Biochemist: Which surface of the outer spore coat protein CotE does this 63-residue minibinder cover?

The target sequence is: MSLDKDLQCREIYTKAVCGKGRKFSQVTNTVTPPHAPTSILGAWIINNQYDAVKSGESVEVVGTYDINIWYSYDRNTKTDVAKETISYVEAVPLHYLDKKHKSSTAEVSAVATQEPNCVEANISSHGDSVVIRVEREFKVEMIAETKVCVVVCANGCDDDDDKHVDFDHEGDGDFEDLDPDLLDDELN

The starting binder is: RYGVFKPKNSEKLADLIVEEMTKEYPKLVEQWKKGEITEEELPQIINKKMKEEIKRYEELQKQ

Predicted structure:
Amino acid sequence: MSLDKDLQCREIYTKAVCGKGRKFSQVTNTVTPPHAPTSILGAWIINNQYDAVKSGESVEVVGTYDINIWYSYDRNTKTDVAKETISYVEAVPLHYLDKKHKSSTAEVSAVATQEPNCVEANISSHGDSVVIRVEREFKVEMIAETKVCVVVCANGCDDDDDKHVDFDHEGDGDFEDLDPDLLDDELN
Amino acid sequence: RYGVFKPKNSEKLADLIVEEMTKEYPKLVEQWKKGEITEEELPQIINKKMKEEIKRYEELQKQ
């Protein structure tokens, strides 16, 4: 049972998290090494870098990473590492927590909860390239200005543990010289 | 089927493993030419060794 009478509600402006999203993805990319591969010996991703951009009802995570593919060629007699920078855009839908936010103030952010990771690499059917499968997961947030109704303290924030005494002076009729600017709380 | 290095320390570990295995690769090719292993077994041996090195490094990081 919340307070129903004498509530003092006030609208405040604040920056707040007004939207959130999370998305796990599996995508494929094709890399063409300098030599036609015979076998794939290993694959790994480094240097993931990304930024977030608001796009309609989604946050677009725009980034790059470096795929490294260790492979053999020349009928398994030689090895090399193919390196390529791959660009990506991952659209993560926003779930709004506050639809009354000022959209002109919206700022978005993203964090990789799973960095892009190569989980599979296979030589293509033509034999001249490598098809990789990459898993990643992003969590996104939108912060914007919005109005929130809050309940305010009736006496503000000036209440301390040493609050008391009230007046030792009971004040009715003894004030003929009222001091309109004076409060007896100066003994605060 | 391929080893995936985790982002933390993965660049250094991947480089070390690839360097080590690249020095051993010609020995495997010679074994293949002698008939001691098949052409199909060659990449399987390297991939197995790479997975073992990744596991060993991961165990060392837990100490």

Structural biologist: Mostly beta strands, which present the target's L41, W44 and W70, plus a loop carrying its N76. The binder meets them with an N-terminal loop and two helices. Every structure and every effect on binding here comes from computation rather than experiment.

Biochemist: What happens with T to R at position 22 and E to D at position 39 of the binder?

Structural biologist: That variant scores far below the start. The binder's T22 grazes the target's W70 and T79, and its E39 grazes the target's R75 and N76. With both changed, the binder cannot be placed reliably. The bulky arginine or the shorter acid could be responsible.

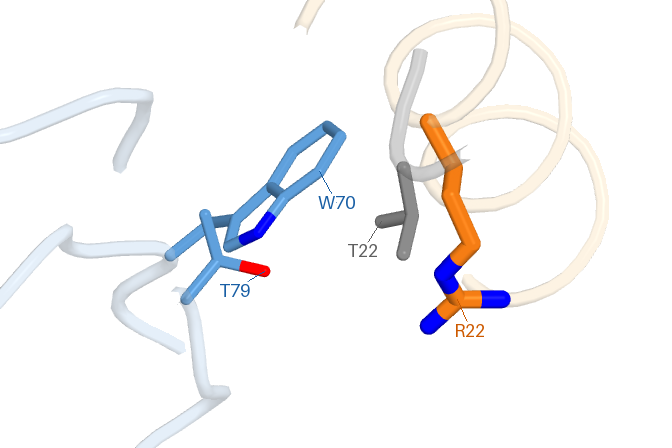
T to R at position 22 near the target's W70 and T79, with the old side chain gray, the new one orange and target residues blue. In every panel, a dashed line is a polar contact in that particular model; the description keeps to bonds found in a majority of the models.

Biochemist: And M to R at position 21 with L to S at position 42?

Structural biologist: This is a much poorer predicted binder than the start. The binder's M21 rests on the target's W70, while its L42 brushes the target's N76. The variant has no dependable bound arrangement, plausibly because two hydrophobic side chains become polar.

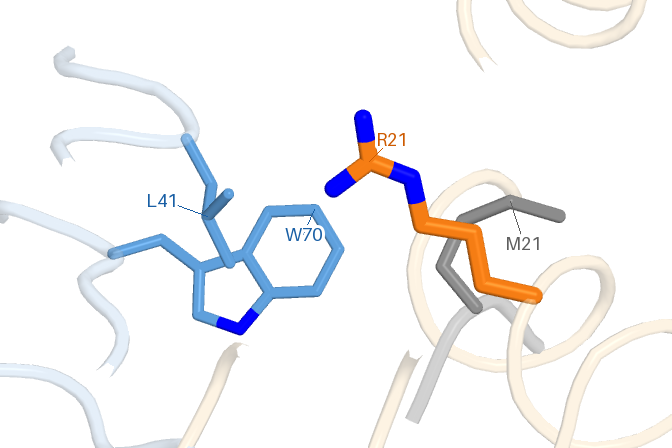
M to R at position 21, laid onto the earlier pose, with the target's L41 and W70.

Biochemist: What about G to S at position 3?

Structural biologist: It scores about level with the start, which remains the running best. Glycine and serine both only skim the target's A43, so a small side chain seems tolerated but adds nothing.

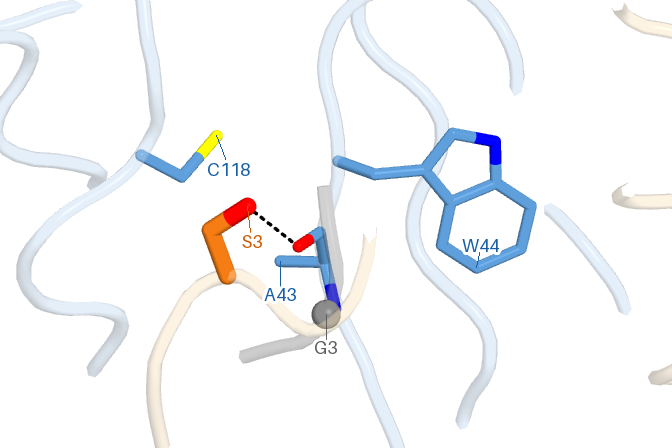
G to S at position 3, with the old binder laid onto the new pose beside the target's A43, W44 and C118.

Biochemist: How does V to T at position 29 fare?

Structural biologist: It is expected to reduce affinity. The valine lightly touches the target's N76 and T77, and with threonine the binder's placement is uncertain. The two are similar in shape, so the added polarity may matter, though such faint contacts explain little.

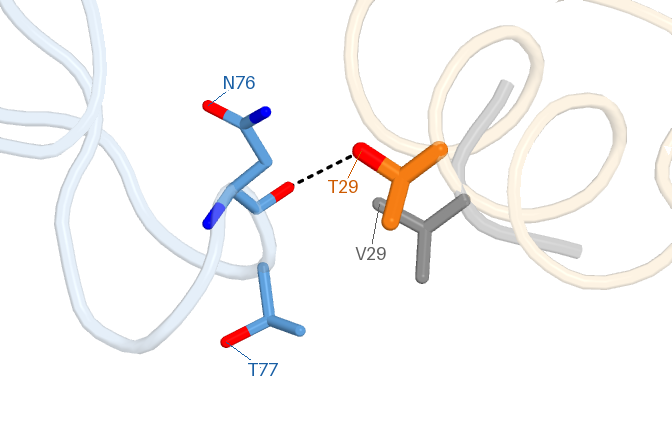
V to T at position 29 beside the target's N76 and T77.

Biochemist: Take Y to D at position 2 with T to I at position 22.

Structural biologist: The pair scores far below the running best. The binder's Y2 lies against the target's I40, G42 and A121, whereas position 22 makes only marginal contact. No convincing complex emerges afterward. Putting a charge on that nonpolar patch is a likely cause, but the isoleucine cannot be excluded.

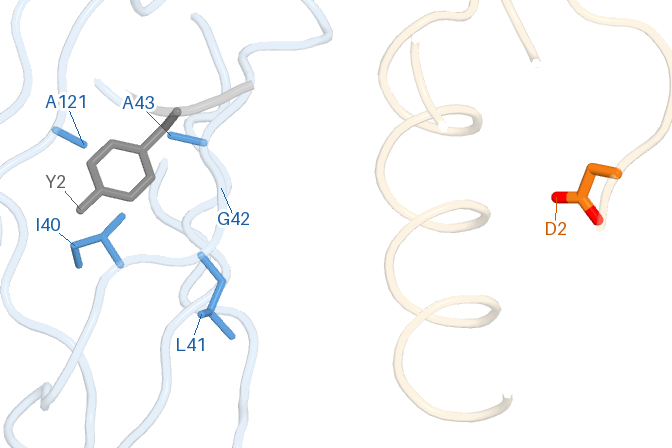
Y to D at position 2, laid onto the earlier pose, with the target's I40, L41, G42, A43 and A121.

Biochemist: What does E to T at position 39 do alone?

Structural biologist: It gives a poorer predicted binder. The glutamate just reaches the target's R75 and N76, and the threonine variant has no settled placement. A long acidic side chain may suit this loop and its arginine, which would also fit the earlier aspartate variant.

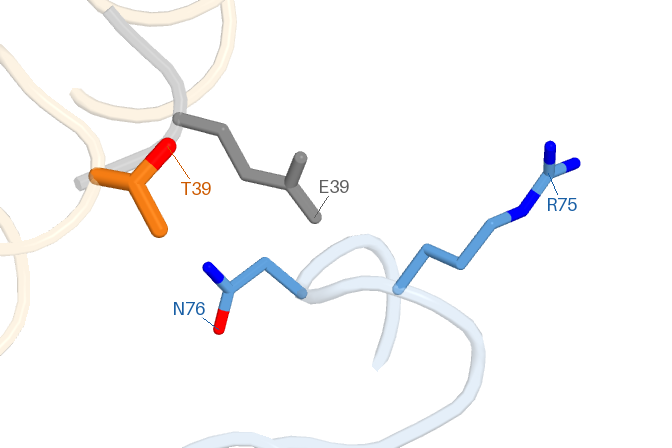
E to T at position 39 near the target's R75 and N76.

Biochemist: And A to L at position 14 with P to L at position 43?

Structural biologist: Together they are expected to enhance affinity greatly, and this becomes the running best. Position 14 still meets the target's W44, and position 43 its S39. The binder's D15 gains a salt bridge to the target's K83, while the binder's M50 leaves the target's G42. Leucine may cover the tryptophan better than alanine does, and replacing proline may steady the second helix, but their shares cannot be separated.

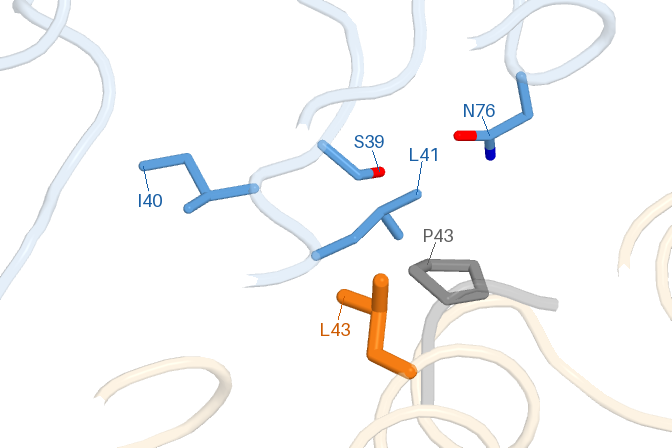
P to L at position 43 with the target's S39, I40, L41 and N76.

Biochemist: From there, what about L to Q at position 14?

Structural biologist: It scores far below the new running best. Glutamine keeps contact with the target's W44, hydrogen bonds to it and also reaches the target's I46. I infer that a sizeable hydrophobic group matters more here than extra contacts, since burying an amide means stripping away its water.

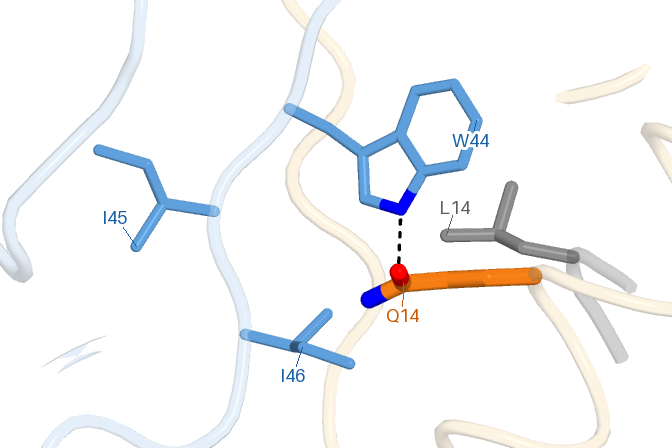
L to Q at position 14 beside the target's W44, I45 and I46.

Biochemist: How about P to R at position 7 with Y to F at position 25?

Structural biologist: That is a much poorer predicted binder, with no reliable placement. In the running best, the binder's P7 has no steady partner, but its Y25 sits against the target's L41, N76 and T79 and hydrogen bonds to the N76 backbone. Phenylalanine lacks the hydroxyl for that bond, although the arginine may contribute too.

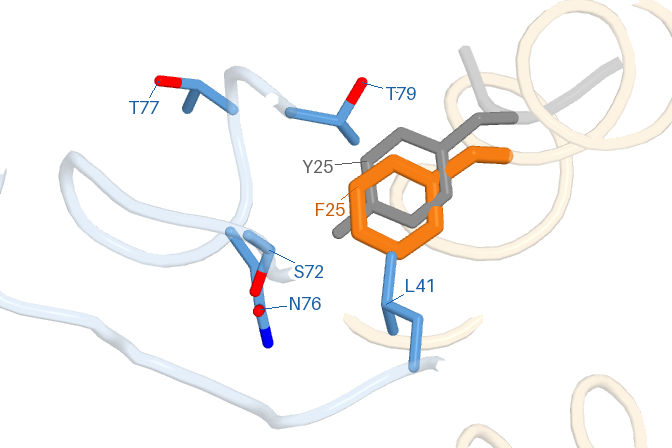
Y to F at position 25 among the target's L41, S72, N76, T77 and T79.

Biochemist: What follows from R to G at position 1?

Structural biologist: It scores above the running best and is carried forward. Arginine has no lasting target contact, whereas glycine forms a backbone-to-backbone hydrogen bond with the target's A43. The binder's F5 and I54 also gain contact with the target's I46 and W44, respectively. Glycine's flexibility may let the terminus settle along the strand.

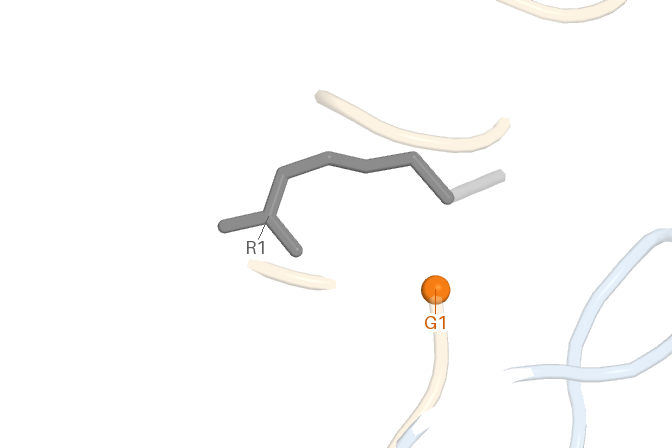
R to G at position 1, with the old binder laid onto the new pose and no target residue near enough to draw.

Biochemist: And Y to M at position 2?

Structural biologist: This is expected to reduce affinity sharply. Here the tyrosine spans the target's A43 and C118 through A121, hydrogen bonding to the A121 backbone. Methionine meets only the target's I40. The binder shifts, and its G1 and G3 lose backbone bonds to the target, suggesting that the tyrosine helps hold the loop in register.

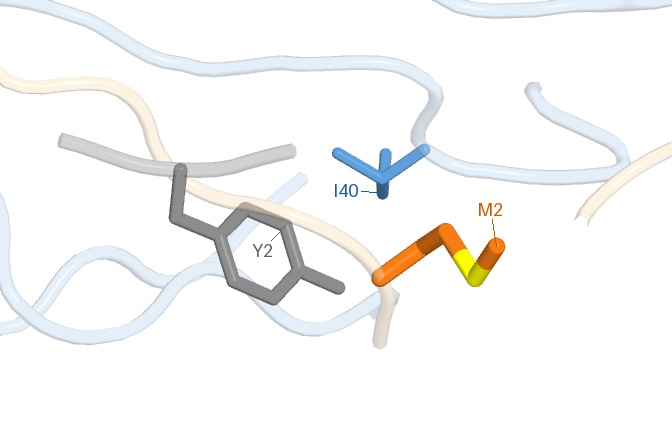
Y to M at position 2, with the old binder laid onto the new pose near the target's I40.

Biochemist: Consider G to Q at position 1 with L to S at position 43.

Structural biologist: The variant scores far below the running best. Glutamine loses glycine's bond to the target's A43, and position 43 trades faint contact with the target's S39 and L41 for faint contact with its I40. The binder's Y2 leaves the target's A43, C118 and V119, though the binder's F5 and V18 gain contact with the target's W44. A disturbed loop could explain the drop, but neither substitution is isolated.

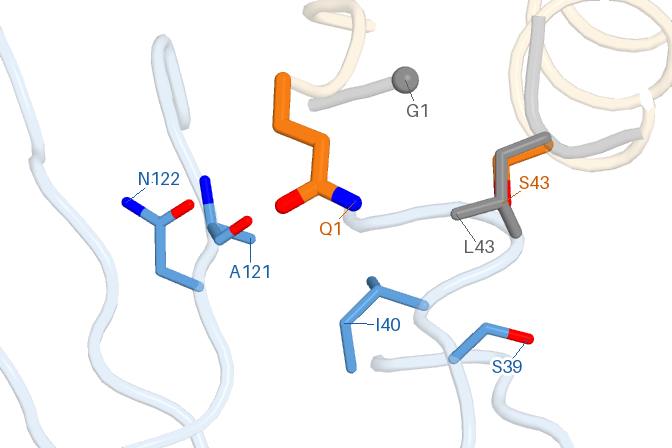
G to Q at position 1 and L to S at position 43, with the old binder laid onto the new pose near the target's S39, I40, A121 and N122.

Biochemist: What about Y to H at position 25?

Structural biologist: It makes a far poorer predicted binder, whose position on the target is unresolved. Histidine is aromatic and can hydrogen bond, but may be too short to reach the target's N76 backbone while covering its L41 and T79 as tyrosine does.

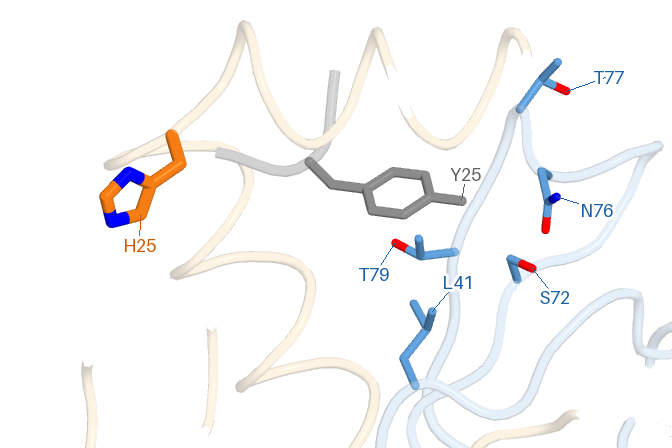
Y to H at position 25, laid onto the earlier pose, with the target's L41, S72, N76, T77 and T79.

Biochemist: And Y to L at position 25?

Structural biologist: That also scores far below the running best, without a trustworthy complex. Leucine offers neither the ring nor the hydroxyl that tyrosine brings to the target's N76 loop. All the replacements here are consistent with a need for tyrosine's reach and hydrogen bond together.

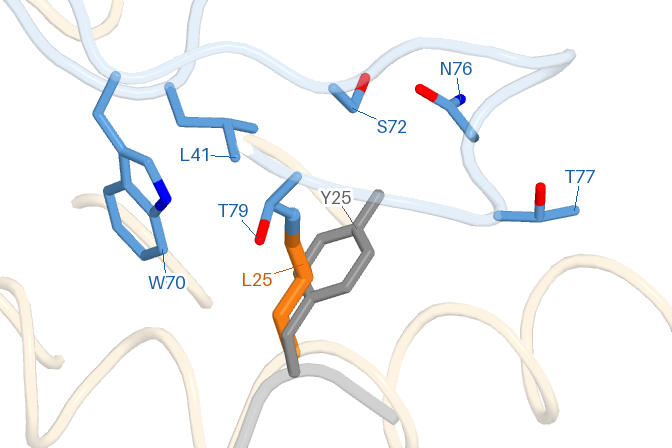
Y to L at position 25 among the target's L41, W70, S72, N76, T77 and T79.

Biochemist: How do G to V at position 3 and V to N at position 4 fare?

Structural biologist: They are expected to reduce affinity. The binder's G3 makes backbone bonds with the target's A43, I45 and C118, and its V4 touches and hydrogen bonds to the target's N117. The binder shifts, and neither new residue keeps a steady contact. Branched valine may obstruct close backbone pairing where serine is tolerated in the starting design, but the asparagine could matter as well.

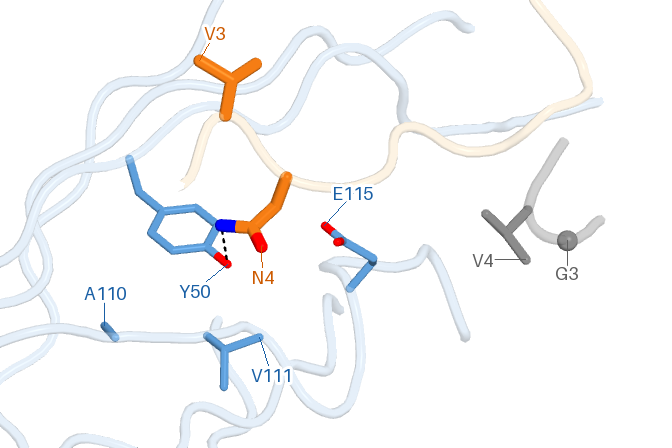
G to V at position 3 and V to N at position 4, with the old binder laid onto the new pose near the target's Y50, A110, V111 and E115.

Biochemist: What does V to R at position 29 do?

Structural biologist: It yields a much poorer predicted binder that cannot be placed with confidence. The valine only brushes the target's N76, so contacts do not explain this. Taken with the threonine variant, it suggests a preference for a nonpolar residue.

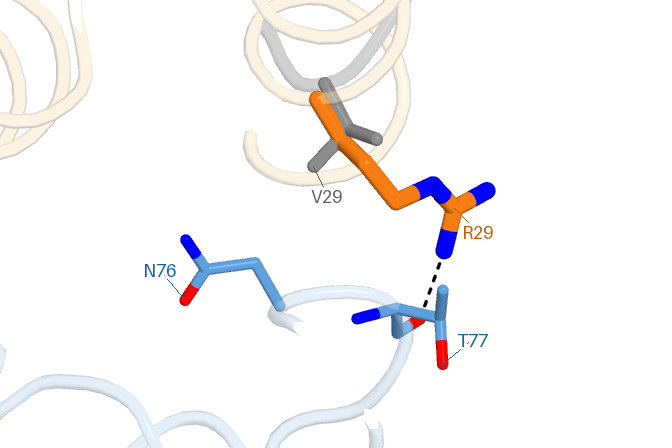
V to R at position 29 beside the target's N76 and T77.

Biochemist: And N to L at position 9?

Structural biologist: It is expected to enhance affinity and becomes the running best. Asparagine has no steady target contact, and leucine just grazes the target's I46. The pose shifts, bringing the binder's V4 onto the target's C118, V119 and E120, while the binder's G1 and Y2 leave the target's A43. The benefit may therefore come indirectly, through a rearranged loop.

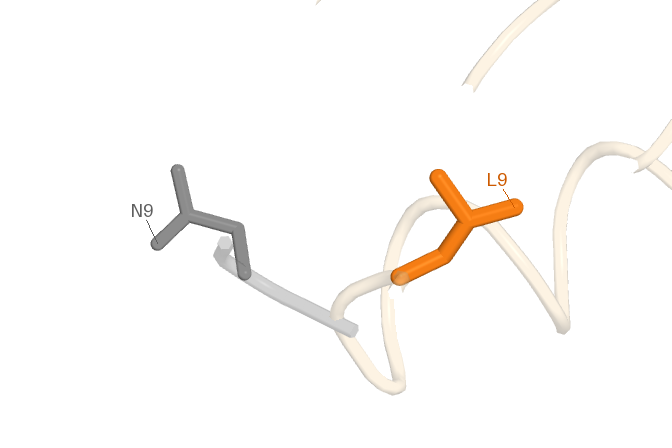
N to L at position 9, with the old binder laid onto the new pose and no target residue near enough to draw.

Biochemist: Which design is best overall?

Structural biologist: That one, a far better predicted binder than the start. It carries R to G at position 1, N to L at position 9, A to L at position 14 and P to L at position 43.

Its sequence is: GYGVFKPKLSEKLLDLIVEEMTKEYPKLVEQWKKGEITEEELLQIINKKMKEEIKRYEELQKQ

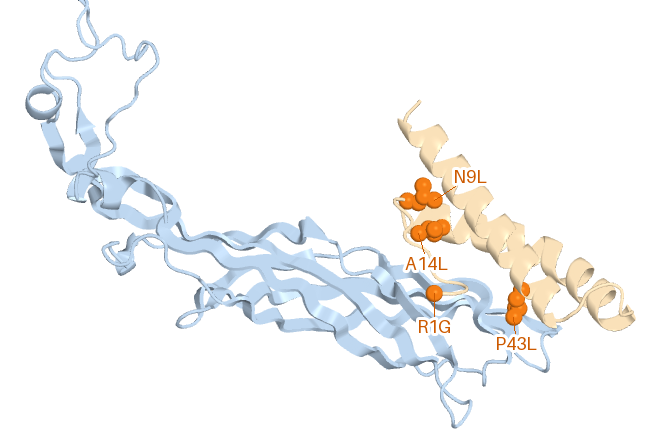
The whole final complex, with the target pale blue, the binder pale orange and side chains that differ from the start as orange spheres.

Biochemist: So what does this target want from a binder?

Structural biologist: The predictions favor hydrophobic cover for the target's W44 and W70, supplied by the binder's F5, P7, L14, V18, M21, I46 and M50. They favor tyrosine at position 25, bonded to the target's N76 backbone. Around these, the binder's E39 hydrogen bonds to that same asparagine, its E11 and D15 form salt bridges with the target's K83, and its L43 rests on the target's S39, though that leucine is never assessed alone.

They also favor an N-terminal loop that pairs its backbone with the target's strands, with glycine at position 1, tyrosine at 2, a small residue at 3 and leucine at 9. They argue against glutamine at 14, replacing either of those tyrosines, polar residues at 29 and shortening the glutamate at 39. Changes at 4, 21, 22 and 42 deserve caution, although that evidence comes only from paired substitutions.